Side-chain substitutions in a minibinder against a ChrR-like cupin domain

The target is a ChrR-like cupin domain-containing protein from Pseudomonadota, possibly one domain of it: MNAAVMEQQPVLKVAAGMASQQDWFQCDDTFSMKVLSVDEARFSVEVLFKIKAGYRSGKHKHTCETHVYVVQGKVKNHTIGCTFGVGDYCYQPDDDIHDEEFLEDTIVYASYRGHKDTLVEFYDDDGKVCREFKVADFTAALQS

The starting design is a 77-residue minibinder: VSEEDFEDFSLDEIEEALDRIEDKVRGKPNADRALERVRRDVRRREGSGFSSLSTRSRRRFSLLYKFFSSDEPFFPV

Modelled complex:
């Protein structure tokens, strides 16, 4: 066992019940996140996303099981033709590819149950992976 | 985008990248603080490259660059 491996195994969590007291990490003009928990050893992330109405996500693939609960607002999954509102649960299996539109200002809770560093892949017009979202990105936001 | 994309960046190149995204980051909760913390670490380490930054600073920089270096939205849900 080497020292570098030992130094890279923190489990990071928001203190119990205090999410309402955290500020959002604003990622752009329309999108913010509030990271609740990261377990890097298990590739697991719990997060709130806040998204302004009108945002369209574009085609992307979940490279892990993801569990989503709509806390506020309304989102349409254009791939399956379903709309989810307050109180609805959406299961996104590993390898699920979809494209979403946020019909209202929306807050969702998401739980990523990963099995590797990459949790989401985005594709360009040629079908090539052009962007990735990884566990360490959520750690960075939590520790910002 | 990951830390390895920046392994060859000098600290001057890191600071130039921060300057380029600063207007987009300004006033955005937590993102602006993350930028300030990276810039502070860069300025303390003069003459070294990206790898001389703390682990937290390297991760912060990678996250900021991922969100703010492009005009296209990037959303992981």
């Amino acid at each position: 066992m080497n020292a570098a491996v030992m130094e890279q195994q923190p489990v990071l969590k928001v203190a119990a019940g205090m999410a309402s007291q955290q500020d959002w990490f604003q990622c752009d003009d329309t999108f913010s996140m509030k990271v609740l928990s990261v377990d890097e050893a298990r590739f697991s992330v719990e997060v709130l996303f806040k998204i302004k109405a009108g945002y369209r996500s574009g085609k992307h693939k979940h490279t892990c099981e993801t569990h989503v609960y709509v806390v506020q607002g309304k989102v349409k999954n254009h791939t399956i033709g379903c709309t989810f509102g307050v109180g609805d649960y959406c299961y996104q299996p590993d390898d699920d590819i979809h494209d979403e539109e946020f019909l209202e200002d929306t807050i969702v809770y998401a739980s990523y149950r990963g099995h590797k560093d990459t949790l989401v892949e985005f594709y360009d017009d040629d079908g090539k992976v052009c962007r990735e979202f990884k566990v360490a990105d959520f750690t960075a936001a939590l520790q910002s | 985008v990951s830390e390895e994309d920046f392994e060859d960046f000098s600290l001057d190149e890191i600071e130039e990248a921060l300057d380029r995204i600063e207007d987009k980051v300004r006033g955005k909760p937590n993102a602006d603080r993350a930028l300030e913390r990276v810039r502070r670490d860069v300025r303390r380490r003069e003459g070294s490259g990206f790898s001389s930054l703390s682990t937290r600073s390297r991760r912060r920089f990678s996250l900021l660059y991922k969100f703010f270096s492009s005009d296209e939205p990037f959303f992981p849900v």

The site spans the target's strand from F25 to D28, a largely nonpolar strand surface including F31, F49 and F133, and the helix from A136 to A141. The binder meets it with its second helix and the preceding loop, its third helix, and a C-terminal tail. All structures and effects on binding described here are computational predictions, not laboratory measurements. Substitutions always refer to the binder, and each variant is built on and compared with the baseline, the best design up to that point.

1. With N30S, A31F and R56N, the variant comes out far behind in the prediction. It has no reliable placement, so its contacts are unknown. In the baseline, binder N30 hydrogen-bonds to the backbone of target D23 and W24, A31 rests against target F25, and R56 against target Q143. A phenylalanine may not fit where the alanine's methyl group lies.

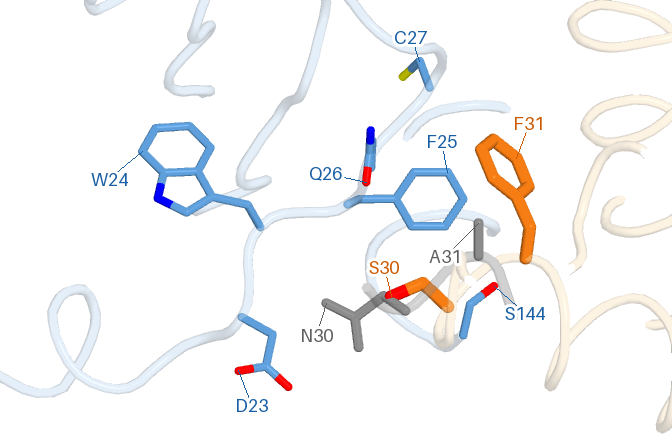
N30S and A31F near target D23, W24 and F25, with old side chains gray, new ones orange and target residues blue. Here and below, any dashes link polar atoms that lie close in one sampled model; some don't hold up in repeat predictions, and the text doesn't count them.

2. The predicted effect of K28L and R33L is strongly negative. In the loop before helix 2, L28 still touches target Q26 but loses the lysine's contact with target D28 and salt bridge to target D29. L33 gives up the arginine's hydrogen bond to the backbone of target S144. Leucine probably suits these polar surroundings poorly.

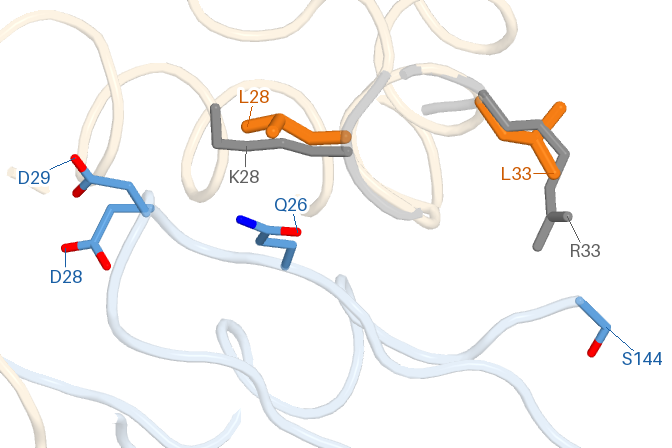
K28L and R33L with target Q26, D28, D29 and S144.

3. Combining F67W, F68Y and F74M decreases predicted affinity. In helix 3, W67 keeps target C27, F31 and F133 but loses M33, while Y68 adds a hydrogen bond to the backbone of target Q26. In the tail, M74 stays against target F122, R131 and F133. With so much preserved, the contacts give no clear cause.

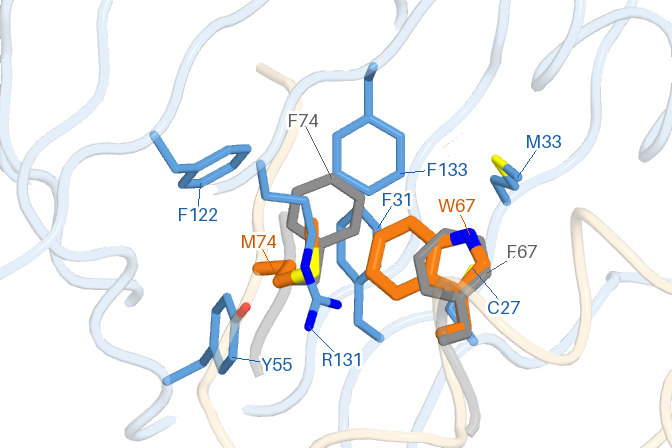
F74M and F67W among target C27, F31, M33, F122 and F133.

4. With P29K and N30A, the variant comes out ahead in the prediction and becomes the baseline. At the start of helix 2, K29 exchanges the proline's backbone hydrogen bond with target Q26 for a salt bridge to target D23. A30 loses the asparagine's hydrogen bonds but still touches target F25. Binder R33 now also pairs with target D23, so better charge complementarity may explain the gain.

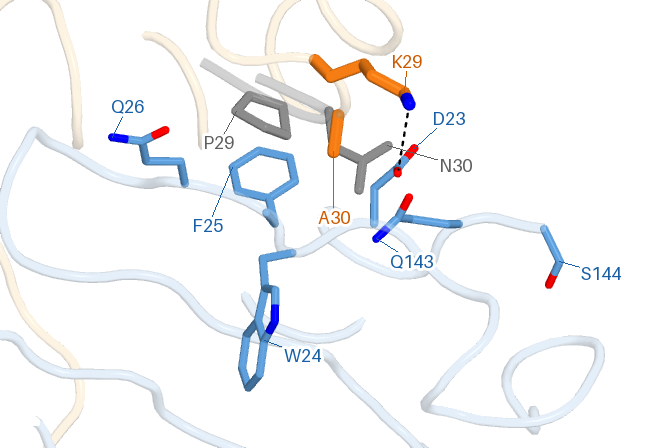
N30A and P29K beside target D23, W24, F25 and Q26.

5. S2A with F67W is expected to reduce affinity sharply. Binder S2 only grazes target K134, and A2 makes no lasting contact. W67 retains target C27, M33 and F133 and reaches F25, but binder L63 loses contact with target D137. The larger ring may displace helix 3 despite its wider reach.

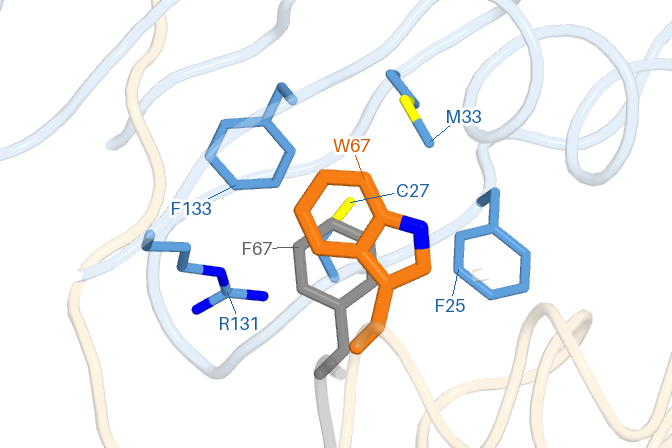
F67W with target F25, C27, M33 and F133.

6. R56E and R59N leave predicted affinity essentially unchanged, and the baseline stands. Position 56 in helix 3 is marginal before and after. N59 loses the arginine's salt bridge to target E40, but also removes a positive charge from beside target K13. These effects may cancel, perhaps helped by a new hydrogen bond from binder S62 to target D137.

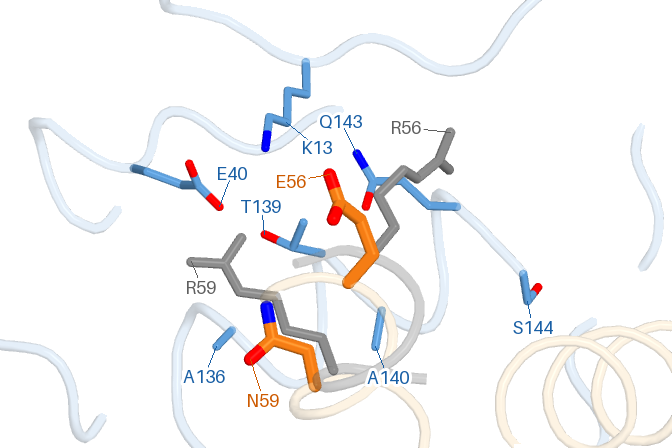
R59N and R56E with target K13, E40, A136, A140 and Q143.

7. The variant carrying K66R and P76V is expected to be a much weaker binder. In helix 3, R66 keeps the salt bridge to target D137 but loses the hydrogen bond to the target's E132 backbone and approaches the like charge of target K134. In the tail, V76 still meets target F31 and F49, but loses F133, F138 and the hydrogen bond to Y112. Either change could be responsible.

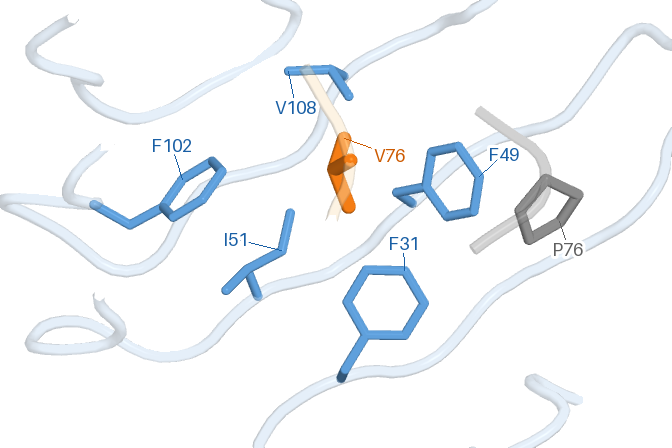
P76V near target F31, F49, I51 and F102, with the old binder laid onto the new pose.

8. R59Q, K66I and V77E have a negative predicted effect. Q59 stays against the target helix without the salt bridge to target E40, and I66 loses the lysine's hold on target E132 and D137. E77 abandons the valine's contacts with target F31, F49, F102 and H60, plausibly because a carboxylate is costly to bury among aromatic rings.

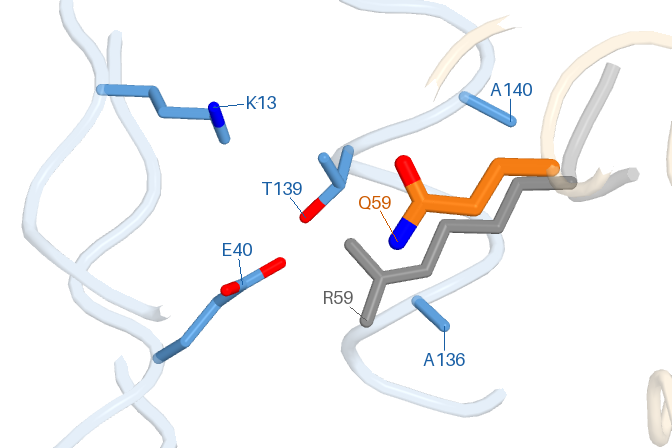
R59Q with target K13, E40, A136, T139 and A140.

9. Predicted affinity decreases steeply with R60Y and F67Y. Position 60 in helix 3 only brushes target A140 with either side chain. Y67 keeps target C27 and M33 but loses F133, suggesting that this nonpolar patch accommodates a hydroxyl poorly.

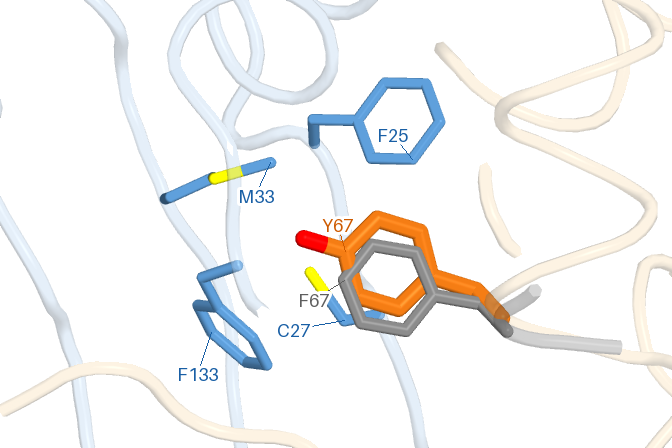
F67Y with target F25, C27, M33 and F133.

10. L64K and F67K put the variant far behind in the prediction, and the model cannot place it with confidence. Binder L64 lies at the edge of target F25, while F67 sits against target C27, M33 and F133. Both substitutions bring charge to a hydrophobic surface, presumably at greater cost at the more engaged position 67.

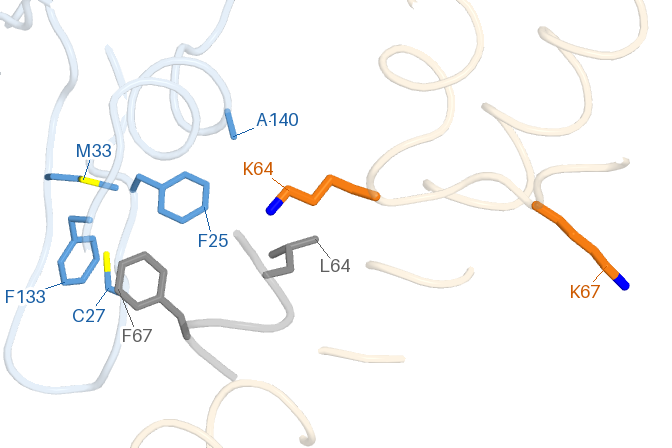
F67K and L64K near target F25, C27, M33 and F133, with the variant laid onto the earlier design's pose.

11. R33Q and L64Q are expected to reduce affinity greatly. No dependable complex emerges. Glutamine cannot reproduce the salt bridge from binder R33 to target D23, and at position 64 it makes the face of helix 3 near target F25 more polar. Their separate costs are unknown.

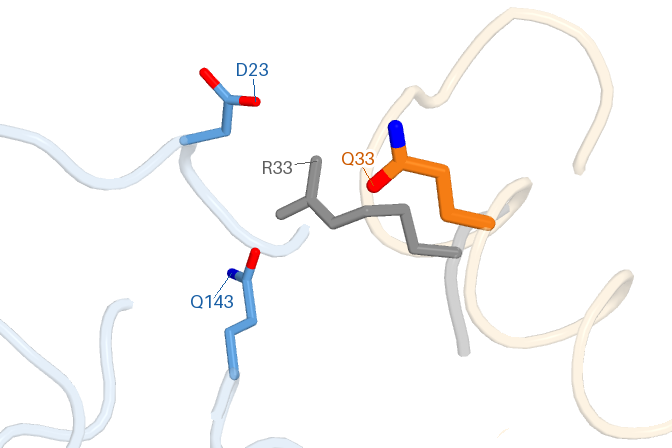
R33Q with target D23 and Q143.

12. For A31R, K66V and F67A, the predicted effect is strongly negative, and the binding mode is unresolved. A long charged residue replaces the alanine beside target F25, valine cannot form the lysine's salt bridge to target D137, and alanine removes the ring lying against target C27, M33 and F133. Any of these could undermine the interface.

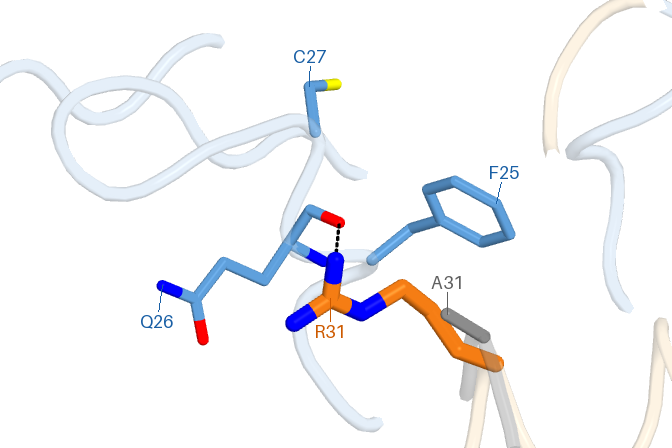
A31R beside target F25, Q26 and C27.

13. A30G and A31L yield what is expected to be a far weaker binder, with no trustworthy orientation on the target. Both alanines touch target F25 in the baseline. Glycine removes a methyl group and tends to destabilize helices, while leucine may be too bulky for so close an approach.

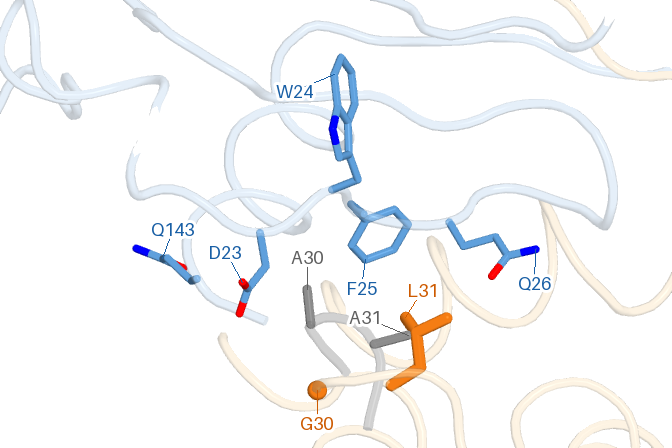
A31L and A30G near target W24, F25 and Q26.

14. With S57Y and F68M, predicted affinity decreases markedly. Binder position 57, in helix 3, has no persistent target contact in either form. M68 only skims target Q26 and C27, whereas the phenylalanine lies firmly against C27. A ring may be needed there, although Y57 could also disturb the binder itself.

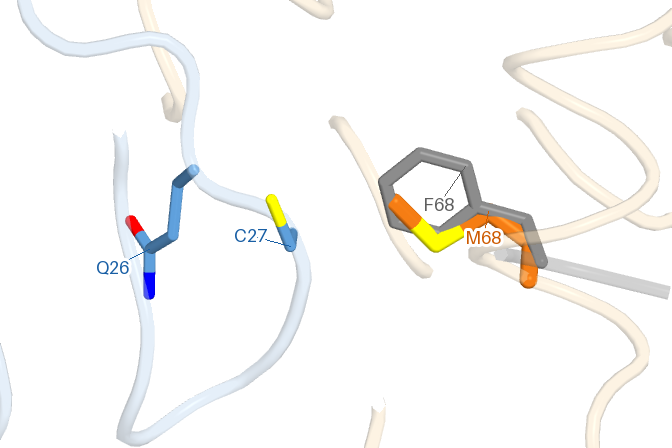
F68M with target Q26 and C27.

15. K28Y and F75Y are expected to enhance affinity, and both enter the baseline. Y28 keeps contact with target Q26 and D28, replacing the salt bridge to target D29 with hydrogen bonds. In the tail, Y75 remains against target F31 and Y55, reaches T30 and hydrogen-bonds to target D28. Tyrosine plausibly suits this acidic edge by offering both a ring and a hydrogen-bond donor.

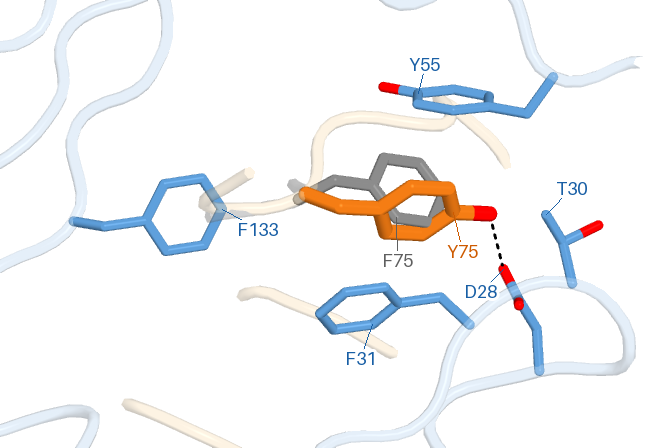
F75Y with target D28, T30, F31 and Y55.

16. The variant with F68Y and F74W comes out behind in the prediction. Y68 keeps its contact with target C27 and adds hydrogen bonds to the target's Q26 and C27 backbone. W74 retains target F122, C130 and R131 but loses F133, and binder F67 loses target F31. The larger side chains may shift the surrounding packing, though the contacts do not settle this.

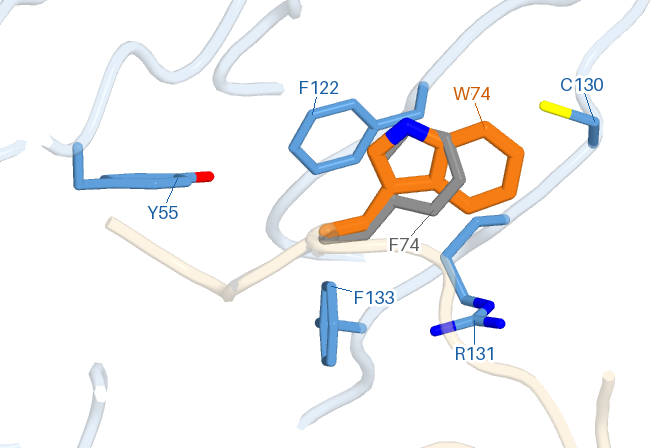
F74W with target F122, C130, R131 and F133.

17. A31L together with P76G has a large negative predicted effect. The binder's position becomes uncertain. Leucine may again crowd target F25, while glycine removes the proline ring that sits among target F31, F49, F133 and F138, probably loosening the tail as well.

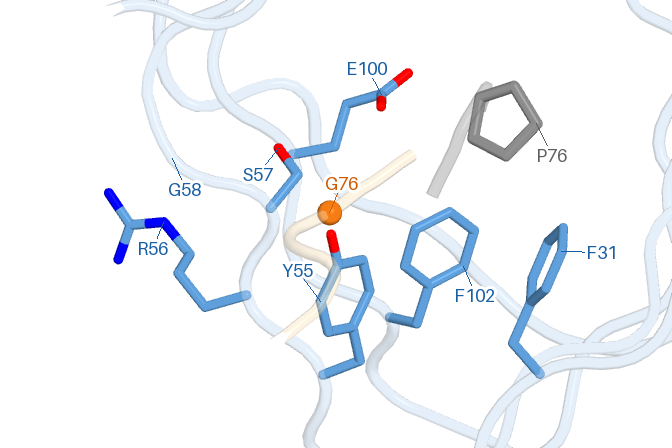
P76G near target F31, Y55, S57 and F102, with the variant laid onto the earlier design's pose.

18. L63P and P76G are expected to reduce affinity severely, and no credible arrangement is found. Binder L63 spans target F25, D137, A140 and A141. Proline would shorten that reach and probably distort helix 3, while glycine again strips the tail of its contacts with the aromatic cluster through residue 76.

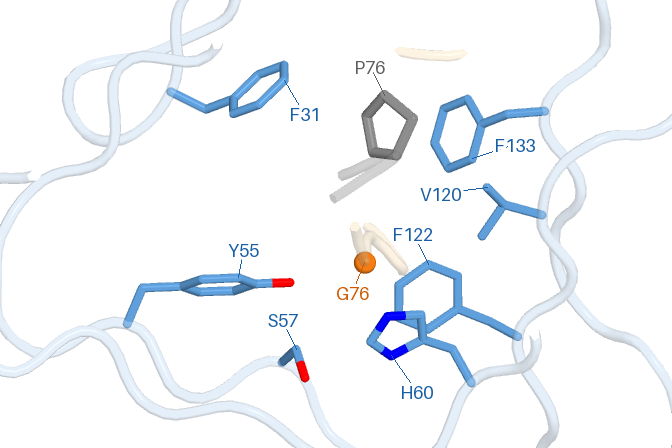
P76G near target F31, H60, F122 and F133, with the variant laid onto the earlier design's pose.

19. Predicted affinity increases with A34L, S62I and F74H, and all three are kept. In helix 2, L34 reaches target F25, whereas the alanine only grazes target S144. Position 62 remains marginal to target D137. H74 loses target C130 and F133, keeps F122 and R131, and hydrogen-bonds to R131 through its backbone. Binder F67 also gains target F25, so fuller burial of that ring may contribute, even as binder Y28 loses its hydrogen bonds to target D29.

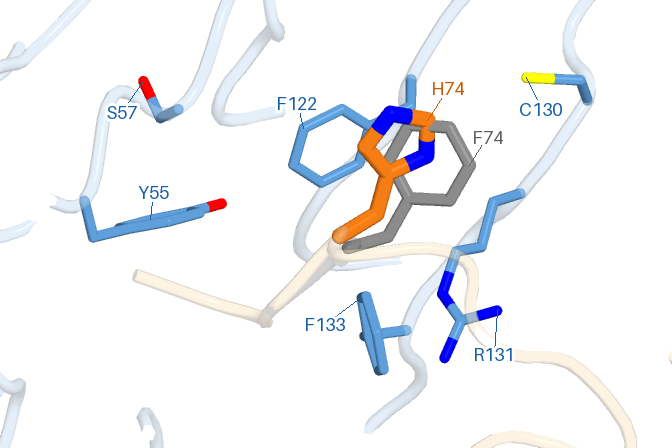
F74H with target F122, C130, R131 and F133.

Variant 19 is the best design overall, with a confidently modelled interface and a predicted affinity far above that of the start. It carries K28Y, P29K, N30A, A34L, S62I, F74H and F75Y: VSEEDFEDFSLDEIEEALDRIEDKVRGYKAADRLLERVRRDVRRREGSGFSSLSTRSRRRFILLYKFFSSDEPHYPV

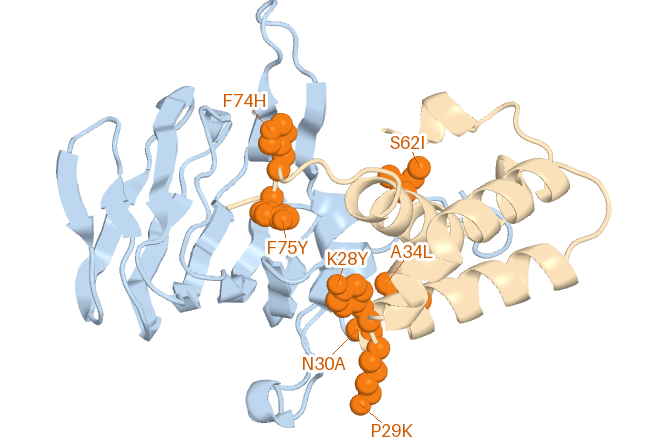
The final complex, with the target pale blue, the binder pale orange and side chains that differ from the start as orange spheres.

Because substitutions are always tested in groups, the preferences of this target are inferences. The predictions favor a nonpolar cover over target F25, formed by binder A30, A31, L34, L63 and F67, with position 31 kept small. They favor phenylalanine at 67, against target F31, M33 and F133, and at 68, against target C27. In the tail, they favor P76 and V77 within the target's aromatic cluster, and a compact ring such as histidine at 74.

Around this core, the predictions favor R33 opposite target D23, K66 opposite target D137 and the E132 backbone, and tyrosines at 28 and 75 beside target D28. Binder positions 56 and 59 appear more tolerant. The changes to avoid are bulk at 31, any tested replacement of F67 or F68, loss of the positive charge at 33 or 66, polar residues at 64, proline at 63, an acid at 77, and removal of the proline at 76.